# Mutations in a minibinder against an EthD domain-containing protein from Mycosphaerellales

Target, EthD domain-containing protein: MVYQFMVFAPRKAGITHEYFKQRYERHMQMIEGLCKGAEPLSHTRFYPIHDSNTDKPVLLAGEPGENDYSTIVLMEFQDEAAFQRFYQSLLTEEANDKILADEAGFWERKGMKAFAVESCKTWGS

Starting binder: MSALDRIAYYELTIEFDPGPGPRATFTFDFYDADDELLEEITYEIDFSAPNGPEVPITPELLASIAEDLKEIALMRLDRLLRR

All structures and changes in binding described here are computed predictions, not measurements.

## 1. Positions 53 and 61

Mutating P to Y at position 53 and L to V at position 61 renders the binder less sticky in prediction than the reference (the best design so far, here the starting binder). In the binder's loop, Y53 improves on proline's faint contact, resting against target E18 and Y19 and hydrogen-bonding to target T16. In its helix, however, V61 trades target K12 and I15 for G14, and binder V55 also loses target I15. Poorer coverage of this hydrophobic residue may outweigh the gain.

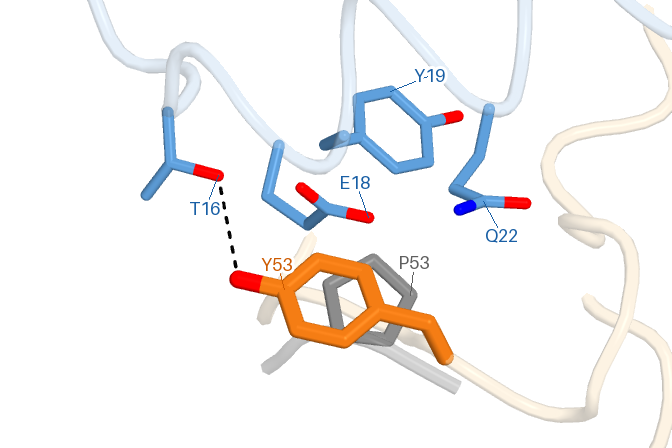
P to Y at position 53, with the old side chain gray, the new one orange and target T16, E18, Y19 and Q22 blue. Each close-up shows one of several predicted models, with close polar atoms joined by dashes; a bond that most other predictions lack is treated as absent in the text.

## 2. Positions 47 and 69

Carrying F to Y at position 47 and L to N at position 69, the binder is predicted to bind far worse than the reference. No reliable complex emerges. In the reference, loop residue F47 hydrogen-bonds to target Y19 through its backbone, which tyrosine could also do. Helical L69 covers target A101 and A104, small nonpolar residues that probably suit an amide poorly.

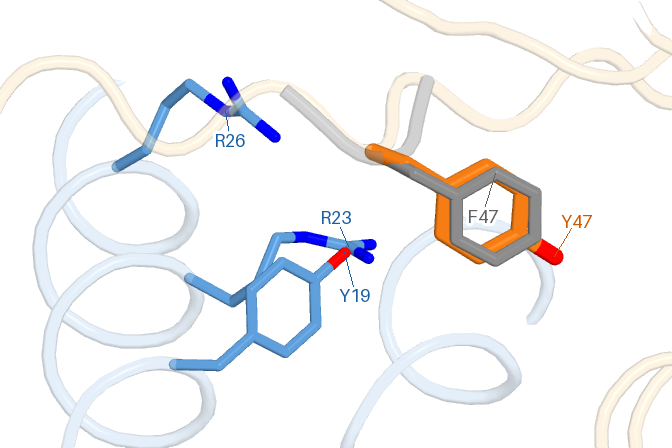
F to Y at position 47, with target Y19, R23 and R26.

## 3. Positions 69 and 79

With L to D at position 69 and R to Q at position 79 in place, the binder appears in the model to underperform the reference badly. Its placement is uncertain. Aspartate would bring a charge against the target's two alanines, while glutamine cannot form the salt bridges that helical R79 makes with target E93 and D97. Either could contribute.

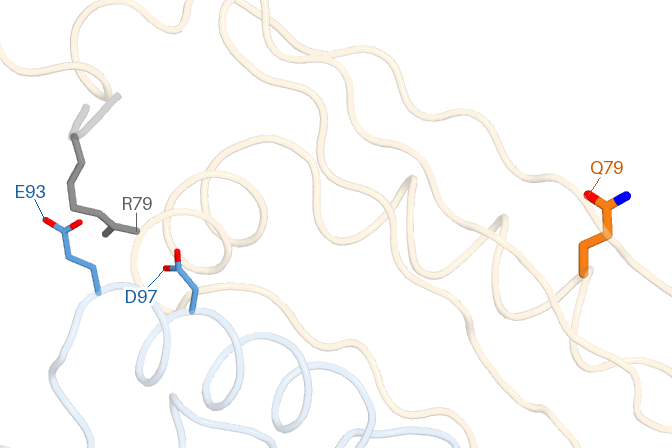
R to Q at position 79, overlaid on the earlier design's pose, with target E93 and D97.

## 4. Positions 65 and 72

Under I to E at position 65 and I to F at position 72, both helical, the predicted interface becomes much weaker. The binder shifts, and E65 leaves isoleucine's site at target K12, A104 and G105 for a hydrogen bond to Y19 and a salt bridge with R23. F72 extends from target L100 onto A101 and A104. The backbone hydrogen bonds of binder residues 46 to 48 with target Y19 and R26 vanish, a loss the new contacts seemingly cannot repay.

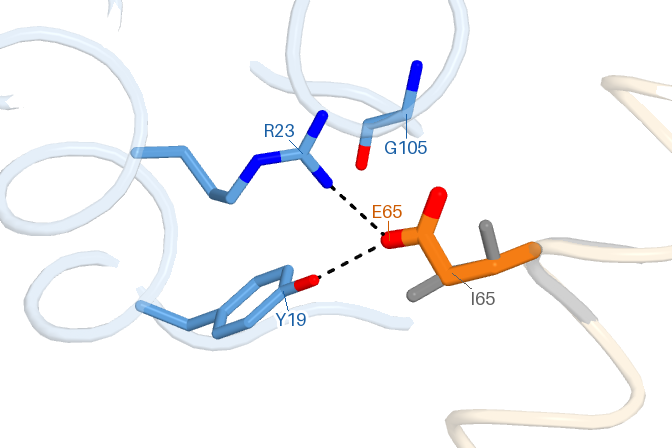
I to E at position 65, the old binder overlaid on the new pose, with target Y19, R23 and G105.

## 5. Positions 49, 67 and 75

Mutating A to L at position 49, E to A at position 67 and M to Q at position 75 makes the binder stickier in prediction. Loop residue L49 keeps alanine's contacts with target Y19 and Q22 and reaches R23. In the helix, position 67 has no stable contact either way, and position 75 loses a faint one with target L100. The added nonpolar surface at 49 plausibly offsets a lost salt bridge between binder D46 and target R26, although its effect is not isolated. This candidate becomes the reference.

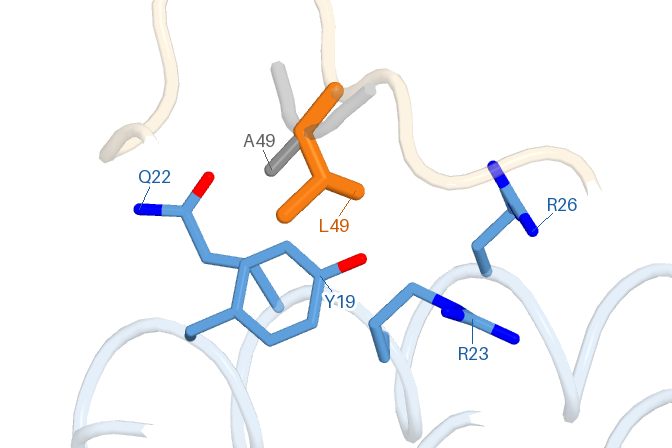
A to L at position 49, with target Y19, Q22, R23 and R26.

## 6. Positions 49 and 68

Carrying L to W at position 49 and D to L at position 68, the binder is expected to bind far worse than the reference. The model cannot place it with confidence. Tryptophan may be too bulky for the site at target Y19, Q22 and R23, and leucine cannot replace the salt bridge from helical D68 to target K12.

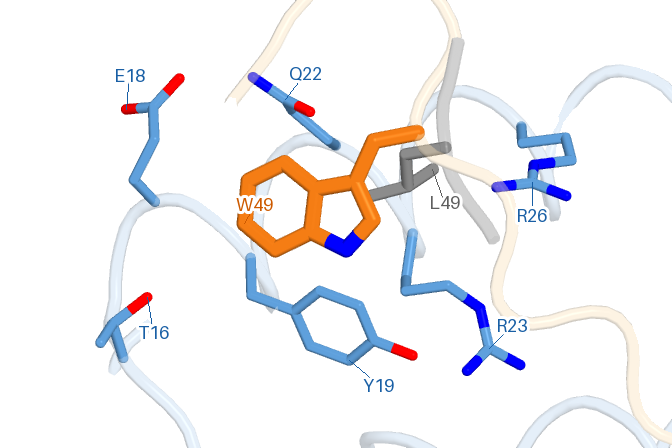
L to W at position 49, with target T16, E18, Y19, Q22, R23 and R26.

## 7. Positions 47 and 68

With F to V at position 47 and D to T at position 68, the modelled binder falls well short of the reference. V47 retains the backbone bond to target Y19. T68 touches target A104 but offers K12 only a neutral hydrogen bond, and binder L61 and P53 lose target K12 and Y19, respectively. Charge pairing with the lysine may matter more than relieving repulsion from nearby target E108.

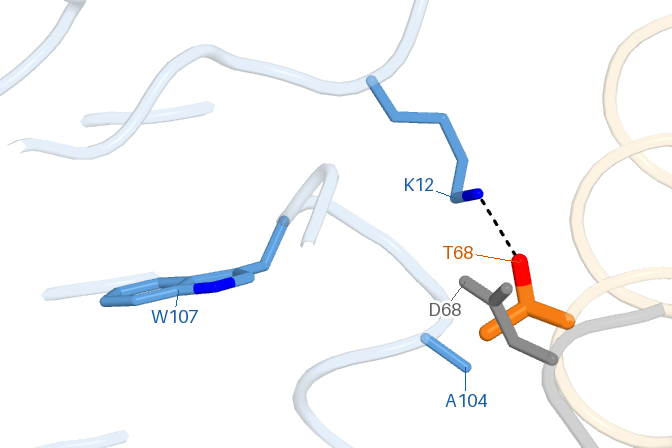
D to T at position 68, with target K12, A104 and W107.

## 8. Positions 72 and 79

Under I to V at position 72 and R to N at position 79, the predicted interface becomes stronger. V72 keeps target L100 and adds D97, N79 touches target E93 without arginine's salt bridge, and binder D68 gains contact with target A104. The smaller side chains may let the helix settle more snugly. Both mutations pass into the reference.

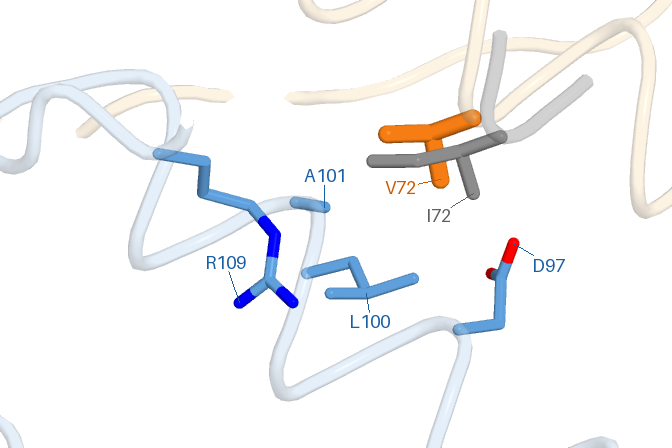
I to V at position 72, with target D97, L100, A101 and R109.

## 9. Positions 13 and 56

Mutating T to E at position 13 and P to D at position 56 renders the binder stickier in the model. Position 13, on the first strand, has no lasting target contact in either form. Loop residue D56 newly grazes target G14, while binder V55 loses target I15. These contacts do not explain the gain. The candidate becomes the reference.

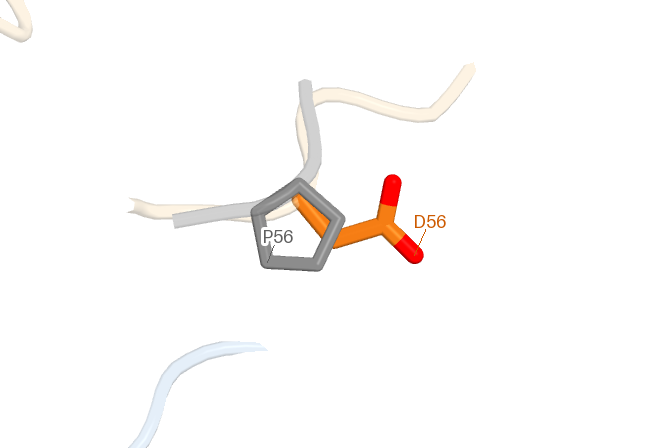
P to D at position 56, with no target residue close enough to be drawn.

## 10. Positions 53 and 65

Carrying P to V at position 53 and I to R at position 65, the binder is predicted to bind far worse than the reference. V53 gives up proline's contacts with target E18, Y19 and Q22. R65 stays beside target K12 and hydrogen-bonds to the backbone of A13, but leaves A104 and G105. Binder L61 loses target K12 and I15, and binder F47 its bond to target Y19. As with glutamate, a charged residue seems ill-suited to position 65.

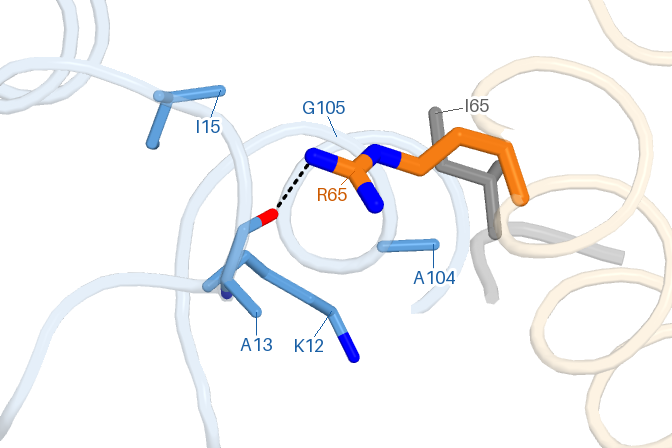
I to R at position 65, with target K12, A13, I15, A104 and G105.

## 11. Positions 49 and 69

With L to G at position 49 and L to D at position 69, the binder appears in prediction to trail the reference by far. No dependable binding mode is found. Glycine removes the side chain covering target Y19, Q22 and R23, and aspartate would again confront target A101 and A104 with a charge. Both nonpolar patches probably suffer.

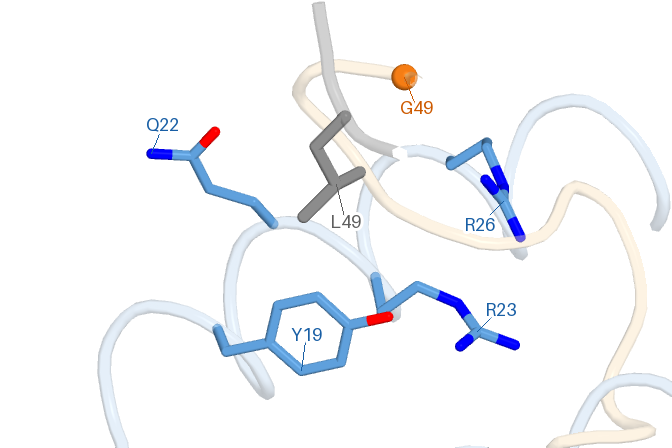
L to G at position 49, overlaid on the earlier design's pose, with target Y19, Q22, R23 and R26.

## 12. Positions 53 and 75

Under P to L at position 53 and Q to Y at position 75, the computed interface becomes weaker. L53 preserves the contacts with target E18, Y19 and Q22. Y75 only brushes target N96, to which Q75 hydrogen-bonds in the current reference. Losing that bond, or proline's stiffening of the loop, may account for the decline.

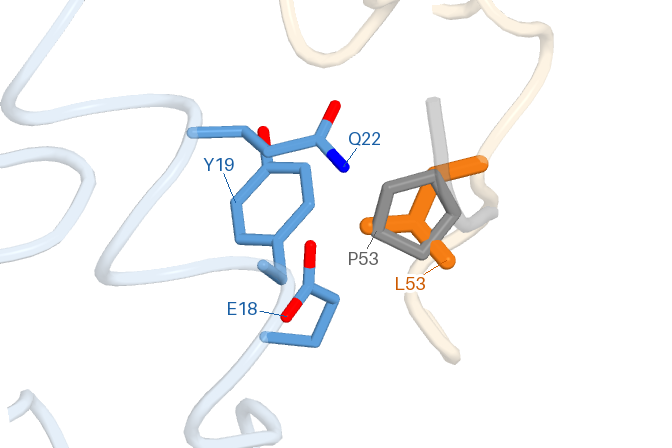
P to L at position 53, with target E18, Y19 and Q22.

## 13. Positions 47 and 68

Mutating F to L at position 47 and D to H at position 68 leaves the binder less sticky in prediction. L47 keeps the backbone bond to target Y19. H68 touches target A104 and R109 but, like threonine, reduces the salt bridge with K12 to a hydrogen bond. Binder S64 also loses its bond to that lysine, which again appears to prefer an acidic partner.

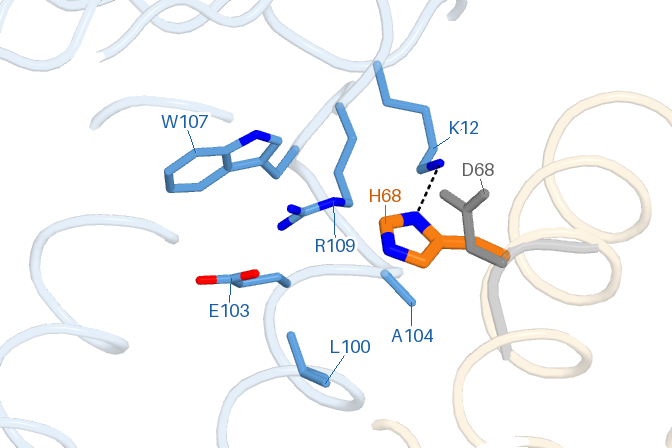
D to H at position 68, with target K12, L100, E103, A104, W107 and R109.

## 14. Positions 46 and 61

Carrying D to W at position 46 and L to S at position 61, the binder is expected to bind far worse than the reference. The complex cannot be modelled reliably. Tryptophan might disturb the third strand, where D46 makes a backbone hydrogen bond to target R26. Serine is probably too small and polar to replace leucine against target K12 and I15.

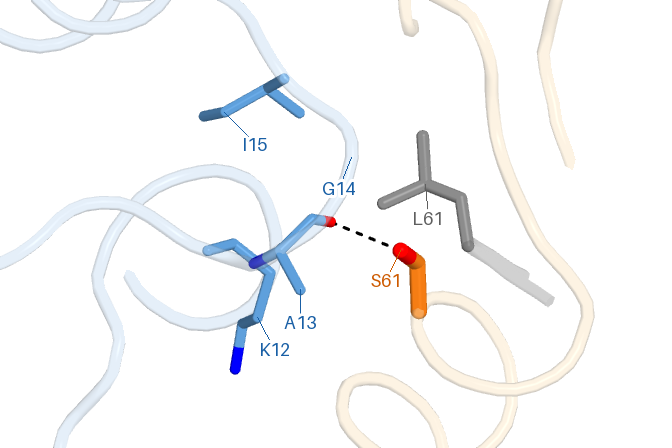
L to S at position 61, with target K12, A13, G14 and I15.

## 15. Positions 10, 49 and 53

With Y to F at position 10, L to D at position 49 and P to E at position 53, the modelled binder underperforms the reference. Position 10, on the first strand, stays out of the interface. D49 retains only target Q22, while E53 loses Q22, keeps E18 and Y19, and hydrogen-bonds to T16. Binder F47 loses its backbone bond to target Y19, suggesting that a more acidic loop holds this aromatic residue less well.

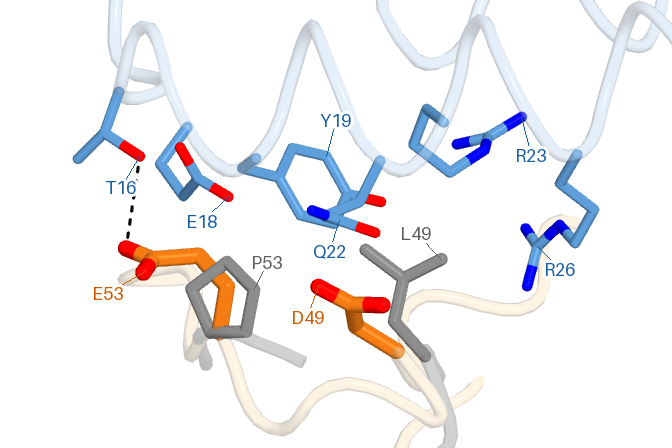
P to E at position 53 and L to D at position 49, with target T16, E18, Y19, Q22, R23 and R26.

## 16. Positions 75 and 79

Under Q to R at position 75 and N to R at position 79, the predicted interface becomes weaker. R75 keeps the hydrogen bond to target N96 and R79 restores the salt bridge with target E93, but binder V72 loses target D97. This reverses a gain of candidate 8 and suggests that close fit matters more here than charge pairing.

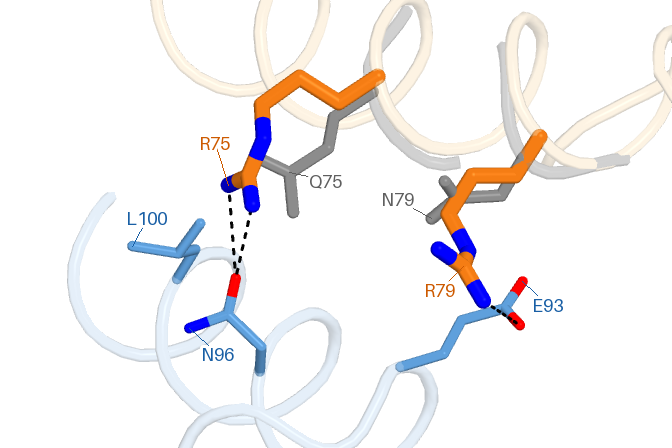
N to R at position 79 and Q to R at position 75, with target E93, N96 and L100.

## 17. Positions 61 and 79

Mutating L to Q at position 61 and N to S at position 79 renders the binder far less sticky in the model. Q61 exchanges contact with target K12 and I15 for a hydrogen bond to the backbone of G14, and S79 hydrogen-bonds to target E93. Binder S64 and D68 lose target K12 and A104, respectively. The new polar bonds seem a poor substitute for leucine's nonpolar contact.

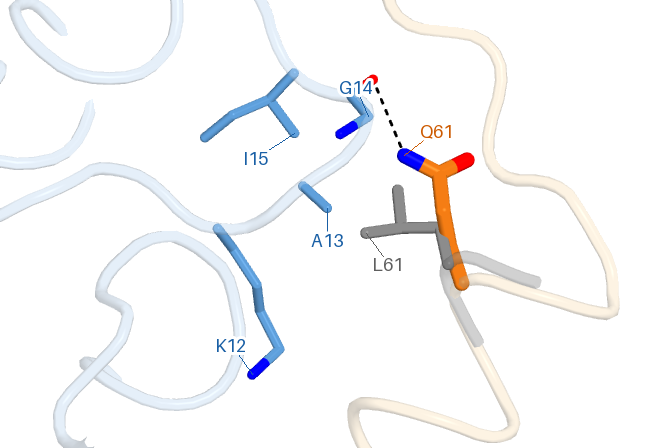
L to Q at position 61, with target K12, A13, G14 and I15.

## 18. Positions 46 and 69

Carrying D to N at position 46 and L to F at position 69, the binder is predicted to bind far worse than the reference. N46 keeps the backbone bond to target R26, and F69 still meets target A101 and A104. Yet binder S64 loses target K12 and binder V72 loses target D97. The larger ring may prop the helix away, though losing the charge near target R26 could also contribute.

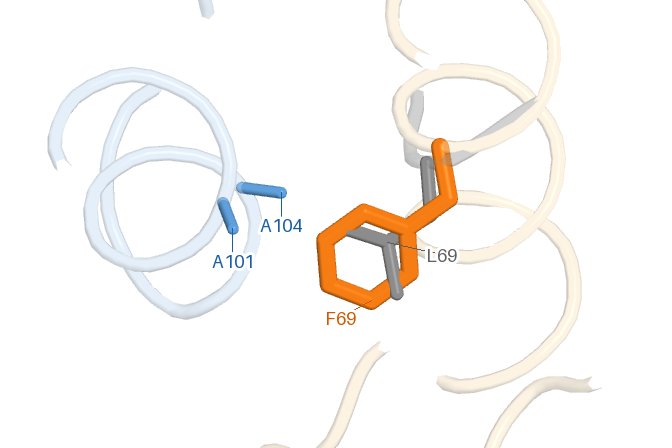
L to F at position 69, with target A101 and A104.

## Final design and target preferences

The best design is candidate 9, which also carries the mutations of candidates 5 and 8. It is predicted to bind far better than the starting binder, with a confidently modelled interface.

Final binder: MSALDRIAYYELEIEFDPGPGPRATFTFDFYDADDELLEEITYEIDFSLPNGPEVDITPELLASIAADLKEVALQRLDNLLRR

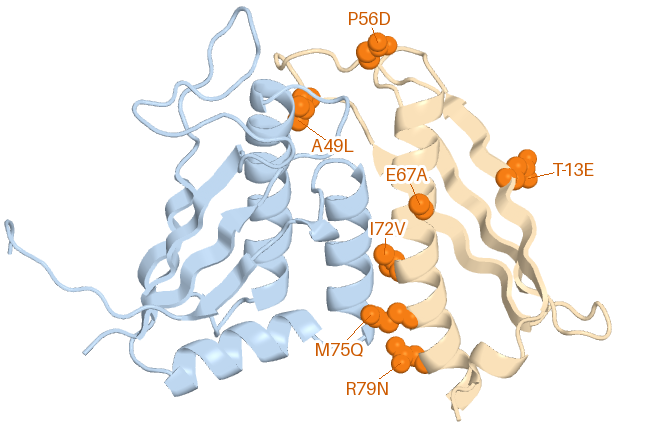
The final complex, with the target pale blue, the binder pale orange and side chains that differ from the start as orange spheres.

Because mutations always come in groups, preferences at single positions are inferences. Along the binder's helix, the predictions favor medium-sized aliphatic residues: L61 against target K12 and I15, I65 against target K12, A104 and G105, and L69 against target A101 and A104. They also favor acidic D68, which joins S64 in holding target K12. Farther along, they favor compact V72 against target D97 and L100, and neutral amides at 75 and 79 facing target N96 and E93.

In the strand and loop, the predictions favor keeping D46, F47 and S48, whose backbones bond to target R26 and Y19, with leucine at 49 and proline at 53 covering target Y19 and its neighbors. They disfavor polar or charged residues at 61, 65 and 69, a shorter side chain at 61, aromatic bulk at 49 or 69, glycine or aspartate at 49, and loss of the charge at 68. New hydrogen bonds and salt bridges are not predicted to help where they displace close nonpolar contact.